Target: enamine deaminase RidA (YjgF/YER057c/UK114 family) from Pseudomonadota.

Target sequence: MNHAVSAADRRLDALVAGEPELQPSGRYSSFFQIGDCWVSSGVVGRQGGAIIAGPLRSEEDVPIGERAAAAAVLLILRAAQKALGTLDRVDRVVTLQGFISSTADFRDHVRVMDAASACLQDVLPQSPLPARTAVGVASLPGGGAVEVIMVLATRDIPD

Starting minibinder sequence: SEEEFRAEAAEAVEKKVAIEAINLEEELGGKSADITVKLNVPFPYGNKRYTVDVTADFKFTAN

Predicted starting complex, target first:
């Protein structure tokens, strides 16, 4: 497939340079498209293919969470780019749901997920900020720090 | 280690500069220009958050 490289595609490509693609790890779809709605599976943040580990225990762990949240968003956008052929088909990001492996004392879920939002703004600066959830959970697959689910509204590209 | 810190800083700077270049190129709409920008680049390392100030010179040449 010859792809016309949009500015959004170029921005994503720059941010993911040198990172391996996400591989499915269970019995589920990596994404689901229904109408103009593209829905990701939950994606745990990885760097160099390795899960970025949690739990987050205190304010001092926020940078680990920020890295994991941004990494998860980039993995999802890369899957969307592959599935859609170009990020120019993304009309907007509808939802951004974050699940943060954290202890009872951790209070900084918003700061962690703000890194995910900033990552979206870097790749898709014209998309409005999404509806967002940031919640703590006891654990995530592989001991991961942050797992993310996104819903995108897609559009047809005119001739 | 100091080597790991420098690699993380360099990676963050490289990514921020690349994003800035793409955005400037879009704004220029295919015109040539020499543009200097100052960037404040945050990056996490370990359990701390750092910033680095970068001055980047961009030379865009129309083809």
């Amino acid at each position: 497939m010859n792809h016309a490289v949009s500015a959004a595609d170029r921005r994503l490509d720059a941010l993911v340079a040198g990172e391996p693609e996400l591989q499915p790890s269970g019995r589920y779809s990596s994404f689901f498209q229904i109408g103009d709605c593209w829905v990701s599976s939950g994606v745990v943040g990885r760097q160099g293919g390795a899960i970025i580990a949690g739990p987050l225990r205190s304010e001092e762990d926020v940078p680990i969470g920020e890295r994991a949240a941004a990494a998860a968003v980039l993995l999802i956008l890369r899957a969307a780019q592959k599935a859609l052929g170009t990020l120019d088909r993304v009309d907007r990001v509808v939802t951004l749901q974050g699940f943060i492996s954290s202890t009872a004392d951790f209070r900084d879920h918003v700061r962690v997920m703000d890194a995910a939002s900033a990552c979206l703004q870097d790749v898709l600066p014209q998309s409005p900020l999404p509806a967002r959830t940031a919640v703590g959970v006891a654990s995530l697959p592989g001991g991961g720090a942050v797992e993310v689910i996104m819903v995108l509204a897609t559009r047809d590209i005119p001739d | 280690s100091e080597e790991e810190f420098r690699a993380e800083a360099a990676e963050a700077v490289e990514k921020k500069v690349a994003i800035e270049a793409i955005n400037l190129e879009e704004e220029l709409g295919g015109k040539s220009a020499d543009i200097t920008v100052k960037l404040n680049v945050p990056f996490p390392y370990g359990n701390k958050r750092y910033t680095v100030d970068v001055t980047a010179d961009f030379k865009f040449t129309a083809n």

All structures and binding effects described here were predicted by computation, and none was measured.

## Variant 1: E25→V/Y45→F

In the starting design, the first incumbent, helix residue E25 formed a salt bridge with target R10, while strand residue Y45 had no steady target contact. The double substitution gave a large predicted loss, and no reliable pose was found. Valine cannot pair with arginine, but the effects of the two substitutions could not be separated.

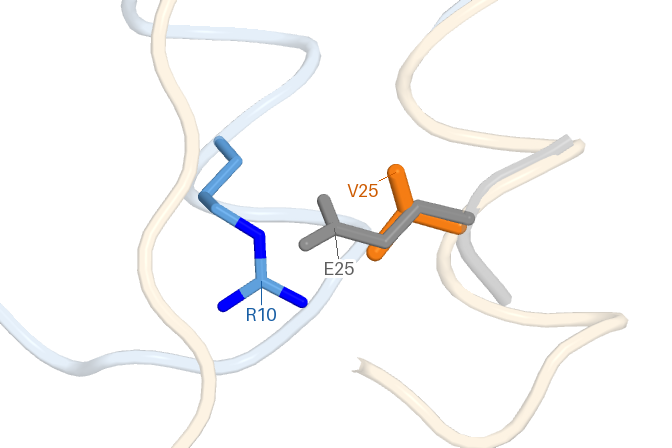
E25→V beside target R10, with the old side chain in gray, the new one in orange and target residues in blue. The close-ups each come from a single predicted structure, whose polar contacts are dashed; the text goes by what most predictions agree on, which may be fewer bonds.

## Variant 2: I19→N

Binder I19, in the helix, packed against target R11 and L15. With asparagine there, the variant ranked far worse and could not be placed confidently. A polar amide probably made a poor partner for the leucine and the hydrocarbon stem of the arginine.

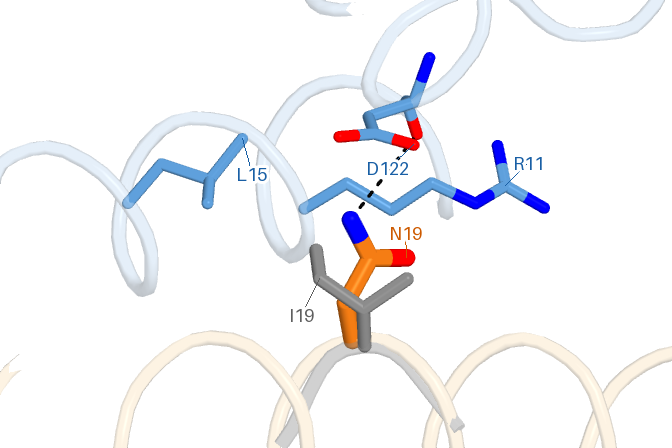
I19→N with target R11, L15 and D122.

## Variant 3: K15→I

Binder K15, a helical turn from I19, packed on target L15 and hydrogen-bonded to its backbone. The substitution was predicted to impair binding, and the pose became uncertain. Isoleucine offers a nonpolar surface but no side-chain hydrogen-bond donor, which may explain the result.

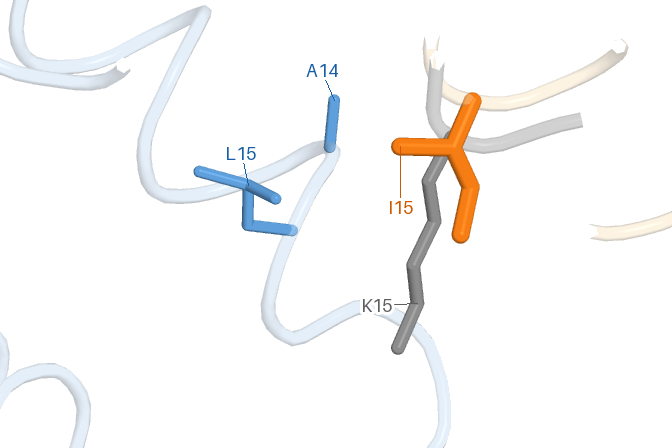
K15→I with target A14 and L15.

## Variant 4: I19→F/I22→E

The two helix isoleucines covered adjoining target patches, I19 on R11 and L15, and I22 on A7, R10 and R11. This variant was expected to be a much weaker binder and had no dependable pose. The ring may have been too bulky, or glutamate too polar for a packing site despite the nearby arginines.

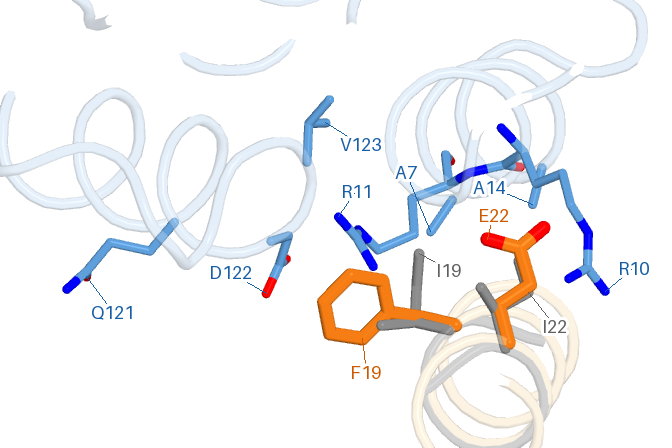
I19→F/I22→E laid onto the incumbent's pose, near target A7, R10, R11 and D122.

## Variant 5: K15→A/E25→S

These substitutions replaced the binder's hydrogen-bond donor to target L15 and its salt-bridge partner for target R10. The predicted effect was negative, although a pose was retained. A15 still packed on target L15 without the hydrogen bond, and S25 made no steady contact.

Elsewhere, binder E26 paired with target R10, binder E8 hydrogen-bonded to target Q47, and binder P44 packed on target R67. These gains apparently did not make up for the two lost polar contacts.

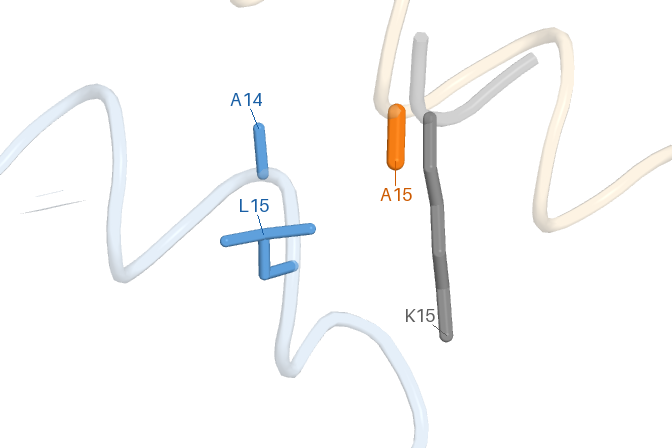
K15→A with target A14 and L15.

## Variant 6: K15→F/I19→V

Binder K15 and I19 both lay against target L15, with I19 also reaching R11. Changing them together was predicted to impair binding severely, and no reliable pose emerged. Phenylalanine cannot supply the lysine's hydrogen bond, and the shorter valine may have left the patch underfilled.

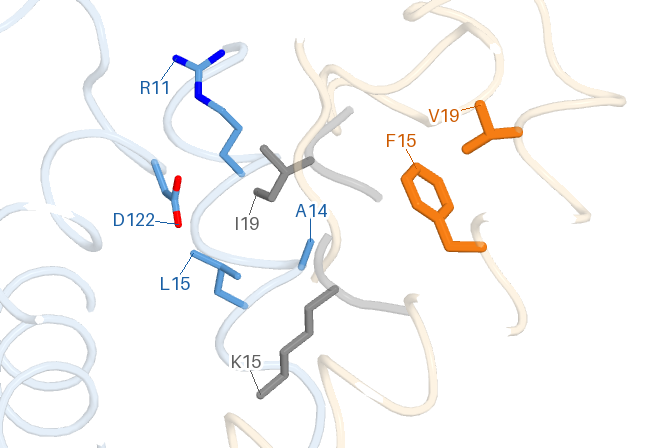
K15→F/I19→V laid onto the incumbent's pose, near target R11, A14 and L15.

## Variant 7: I19→E/I22→Q

Binder I19 and I22 provided nonpolar packing along the target helix from A7 to L15. The polar pair ranked far worse, with no confident placement. As in variant 4, acidic character was no evident help near the target arginines, suggesting that these positions relied on hydrophobic contact.

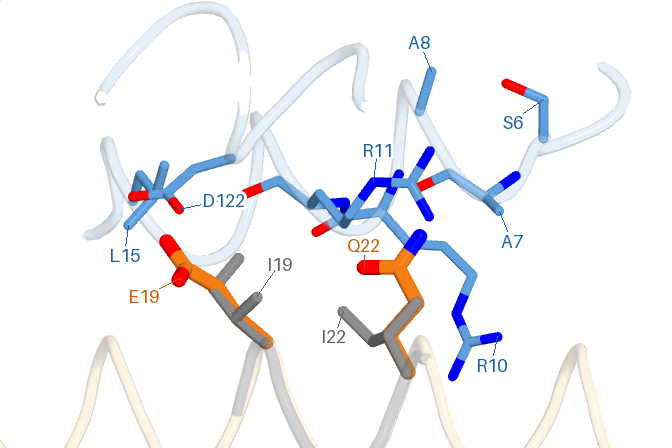
I19→E/I22→Q laid onto the incumbent's pose, near target A7, R10, R11 and L15.

## Variant 8: A18→P/E26→K

Within the binder helix, A18 only grazed target A14, and E26 packed on target A7. The outcome was a large predicted loss without a dependable pose. Proline may have distorted the helix, and lysine may have been repelled by target R10 and R11. Neither was tested alone.

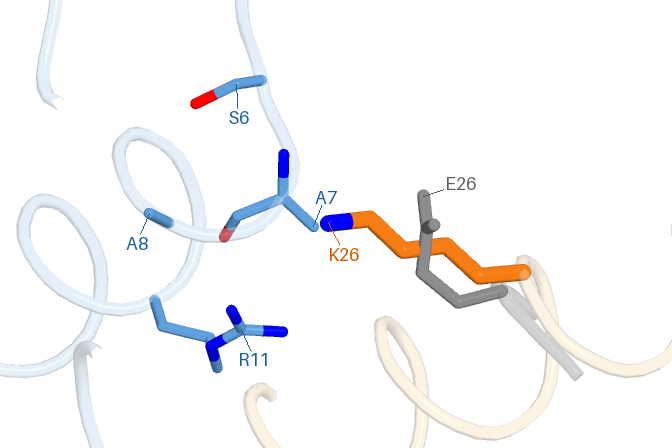
E26→K laid onto the incumbent's pose, near target A7 and R11.

## Variant 9: K15→G/P44→W

Binder K15 engaged target L15, while strand residue P44 lightly touched target P63 and R67. The predicted effect was strongly negative, and the pose was unresolved. Glycine removes the side chain and tends to destabilize helices, while tryptophan may have crowded the second patch.

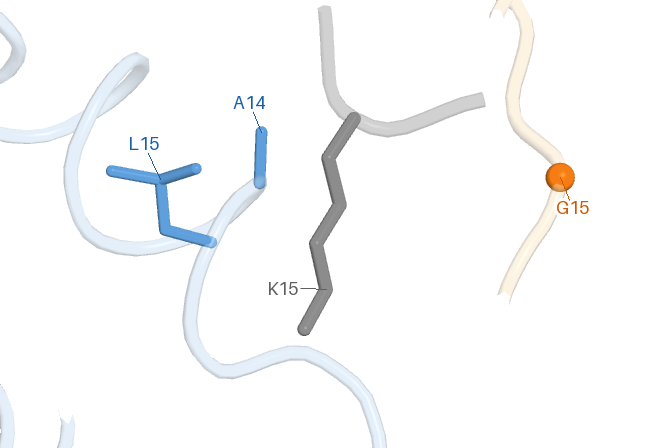
K15→G laid onto the incumbent's pose, near target A14 and L15.

## Variant 10: K48→F/R49→K

On the binder's second strand, K48 brushed target P63 and R49 formed a salt bridge with target E66. The variant ranked about level with the incumbent and was not retained. F48 remained marginal, K49 kept the salt bridge, and binder P44 gained packing on target R67. Lysine appeared able to stand in for arginine as the positive charge.

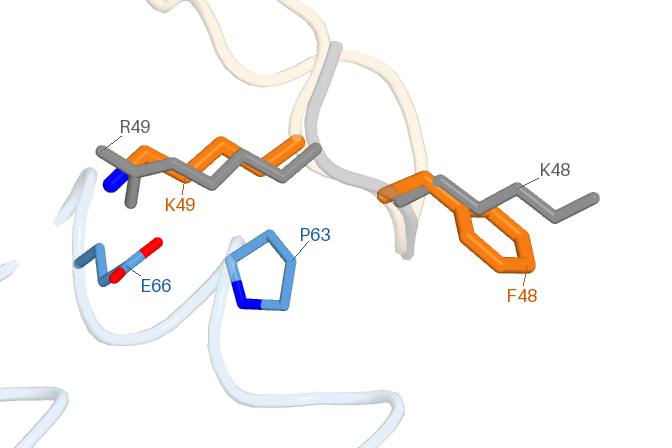
K48→F/R49→K with target P63 and E66.

## Variant 11: K48→E

This substitution reversed the charge of binder K48, which had only a glancing contact with target P63. Predicted binding was essentially unchanged, and the starting design remained the incumbent. E48 touched P63 just as lightly, so the position was probably too peripheral for its charge to matter.

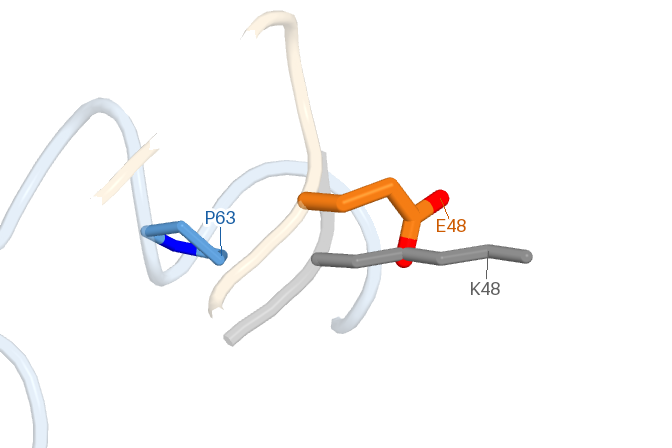
K48→E with target P63.

## Variant 12: P44→S/R49→Y

Binder P44 lay at the fringe of target P63 and R67, and R49 paired with target E66. The variant was predicted to improve binding and became the incumbent. S44 stayed marginal, whereas Y49 packed on target P63 and E66 and hydrogen-bonded to E66. Binder loop residue N47 also gained packing on target I64.

Tyrosine's combination of a flat ring and a polar hydroxyl plausibly suited this mixed surface, although its contribution was not isolated from that of serine.

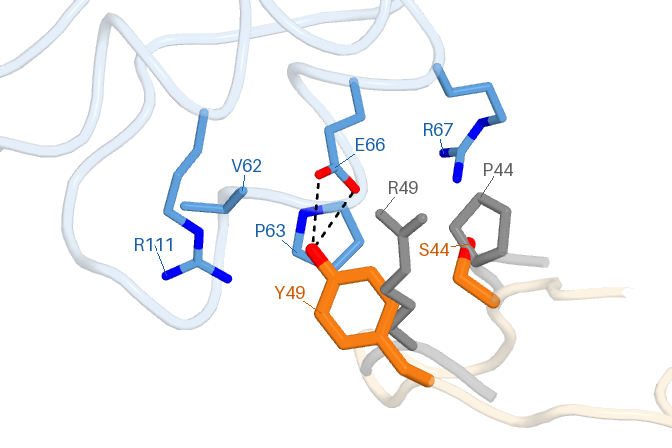
P44→S/R49→Y with target P63, E66 and R67.

## Variant 13: K16→R

Binder K16, in the helix, had no steady contact with the target. Arginine gave a predicted gain and was carried forward with S44 and Y49. R16 formed a salt bridge with target D122. Because the charge was unchanged, the benefit probably came from the reach and hydrogen-bonding geometry of the guanidinium group.

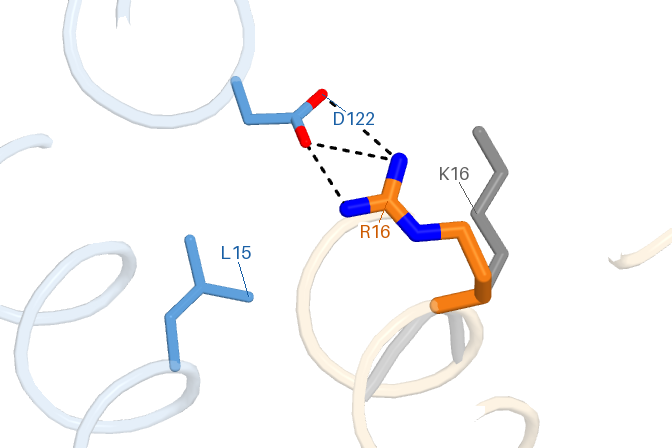
K16→R with target L15 and D122.

## Variant 14: N23→W/N47→L

In the incumbent, helix residue N23 hydrogen-bonded to target R11, and loop residue N47 packed on target I64. The variant was expected to be a far weaker binder and lacked a reliable pose. Tryptophan could not reproduce the amide's role as a hydrogen-bond acceptor, though leucine may also have disturbed the loop.

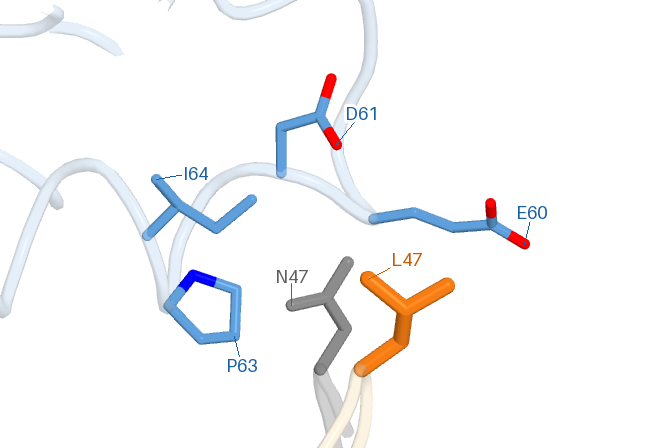
N47→L laid onto the incumbent's pose, near target E60, P63 and I64.

## Variant 15: I22→W/N23→E

Binder I22 packed on target A7, R10 and R11, and its neighbor N23 hydrogen-bonded to R11. The variant ranked far worse, and no confident pose was obtained. Glutamate could in principle pair with R11, so the bulk of tryptophan was a plausible cause, but the substitutions were not tested separately.

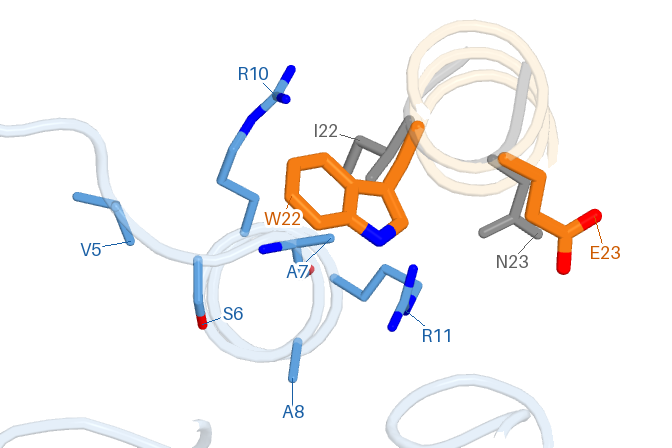
I22→W/N23→E laid onto the incumbent's pose, near target A7, R10 and R11.

## Variant 16: I22→V/Y45→R

Binder I22 rested on target A7, R10 and R11, while Y45 made no steady contact. The predicted effect was positive, and the variant became the incumbent. V22 kept all three packing partners, and R45 only skimmed target R67. The backbone of binder G46 gained a hydrogen bond to R67, while binder N47 lost its packing on target I64 and binder E11 came close to the like-charged target E19.

Valine preserved the compact, branched, nonpolar character at position 22. The new hydrogen bond may have helped, but these mixed changes did not establish which substitution was responsible.

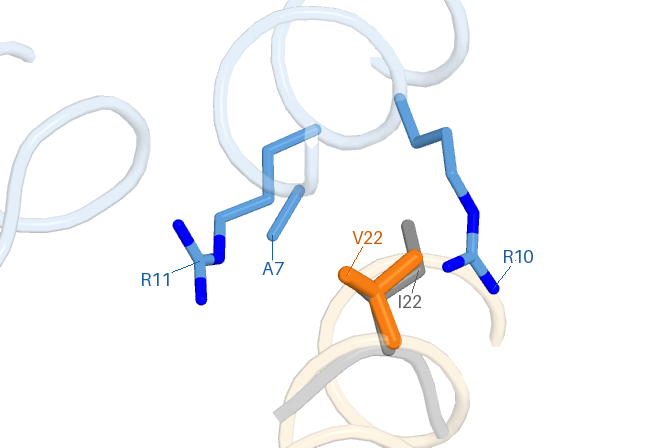
I22→V with target A7, R10 and R11.

## The final design and the target's preferences

Variant 16 was the best design overall. It carried K16→R/I22→V/P44→S/Y45→R/R49→Y, ranked far better than the start and had a confidently predicted interface. In this model, binder S44 also hydrogen-bonded to target R67, and binder E26 formed a salt bridge with target R11.

Final sequence: SEEEFRAEAAEAVEKRVAIEAVNLEEELGGKSADITVKLNVPFSRGNKYYTVDVTADFKFTAN

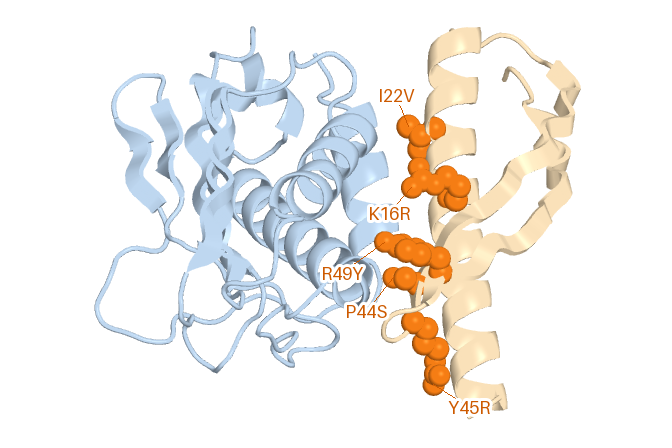
The final complex, with the target in pale blue, the binder in pale orange and side chains that differ from the start as orange spheres.

Against target A7, R10, R11 and L15, the predictions favored compact aliphatic side chains on the binder helix: isoleucine at 19, and valine or isoleucine at 22. Around these, they favored K15 for the backbone of target L15, R16 for target D122, N23 for target R11, and glutamates at 25 and 26 for target R10 and R11. Support for K15, R16 and I19 came from single substitutions, whereas the other preferences rested on paired changes and modelled contacts.

At the second patch, the predictions favored tyrosine at binder position 49 against target P63 and E66, with hydrogen-bond partners for target R67 at 44 and 46. Binder position 48 tolerated basic, acidic and aromatic side chains.

The changes to avoid lay mainly in the binder helix. Every variant that removed K15 or I19, placed a polar or bulky residue at 22, or replaced N23 or E25 was predicted to bind more weakly, as was the one combining a mid-helix proline with a positive charge at 26.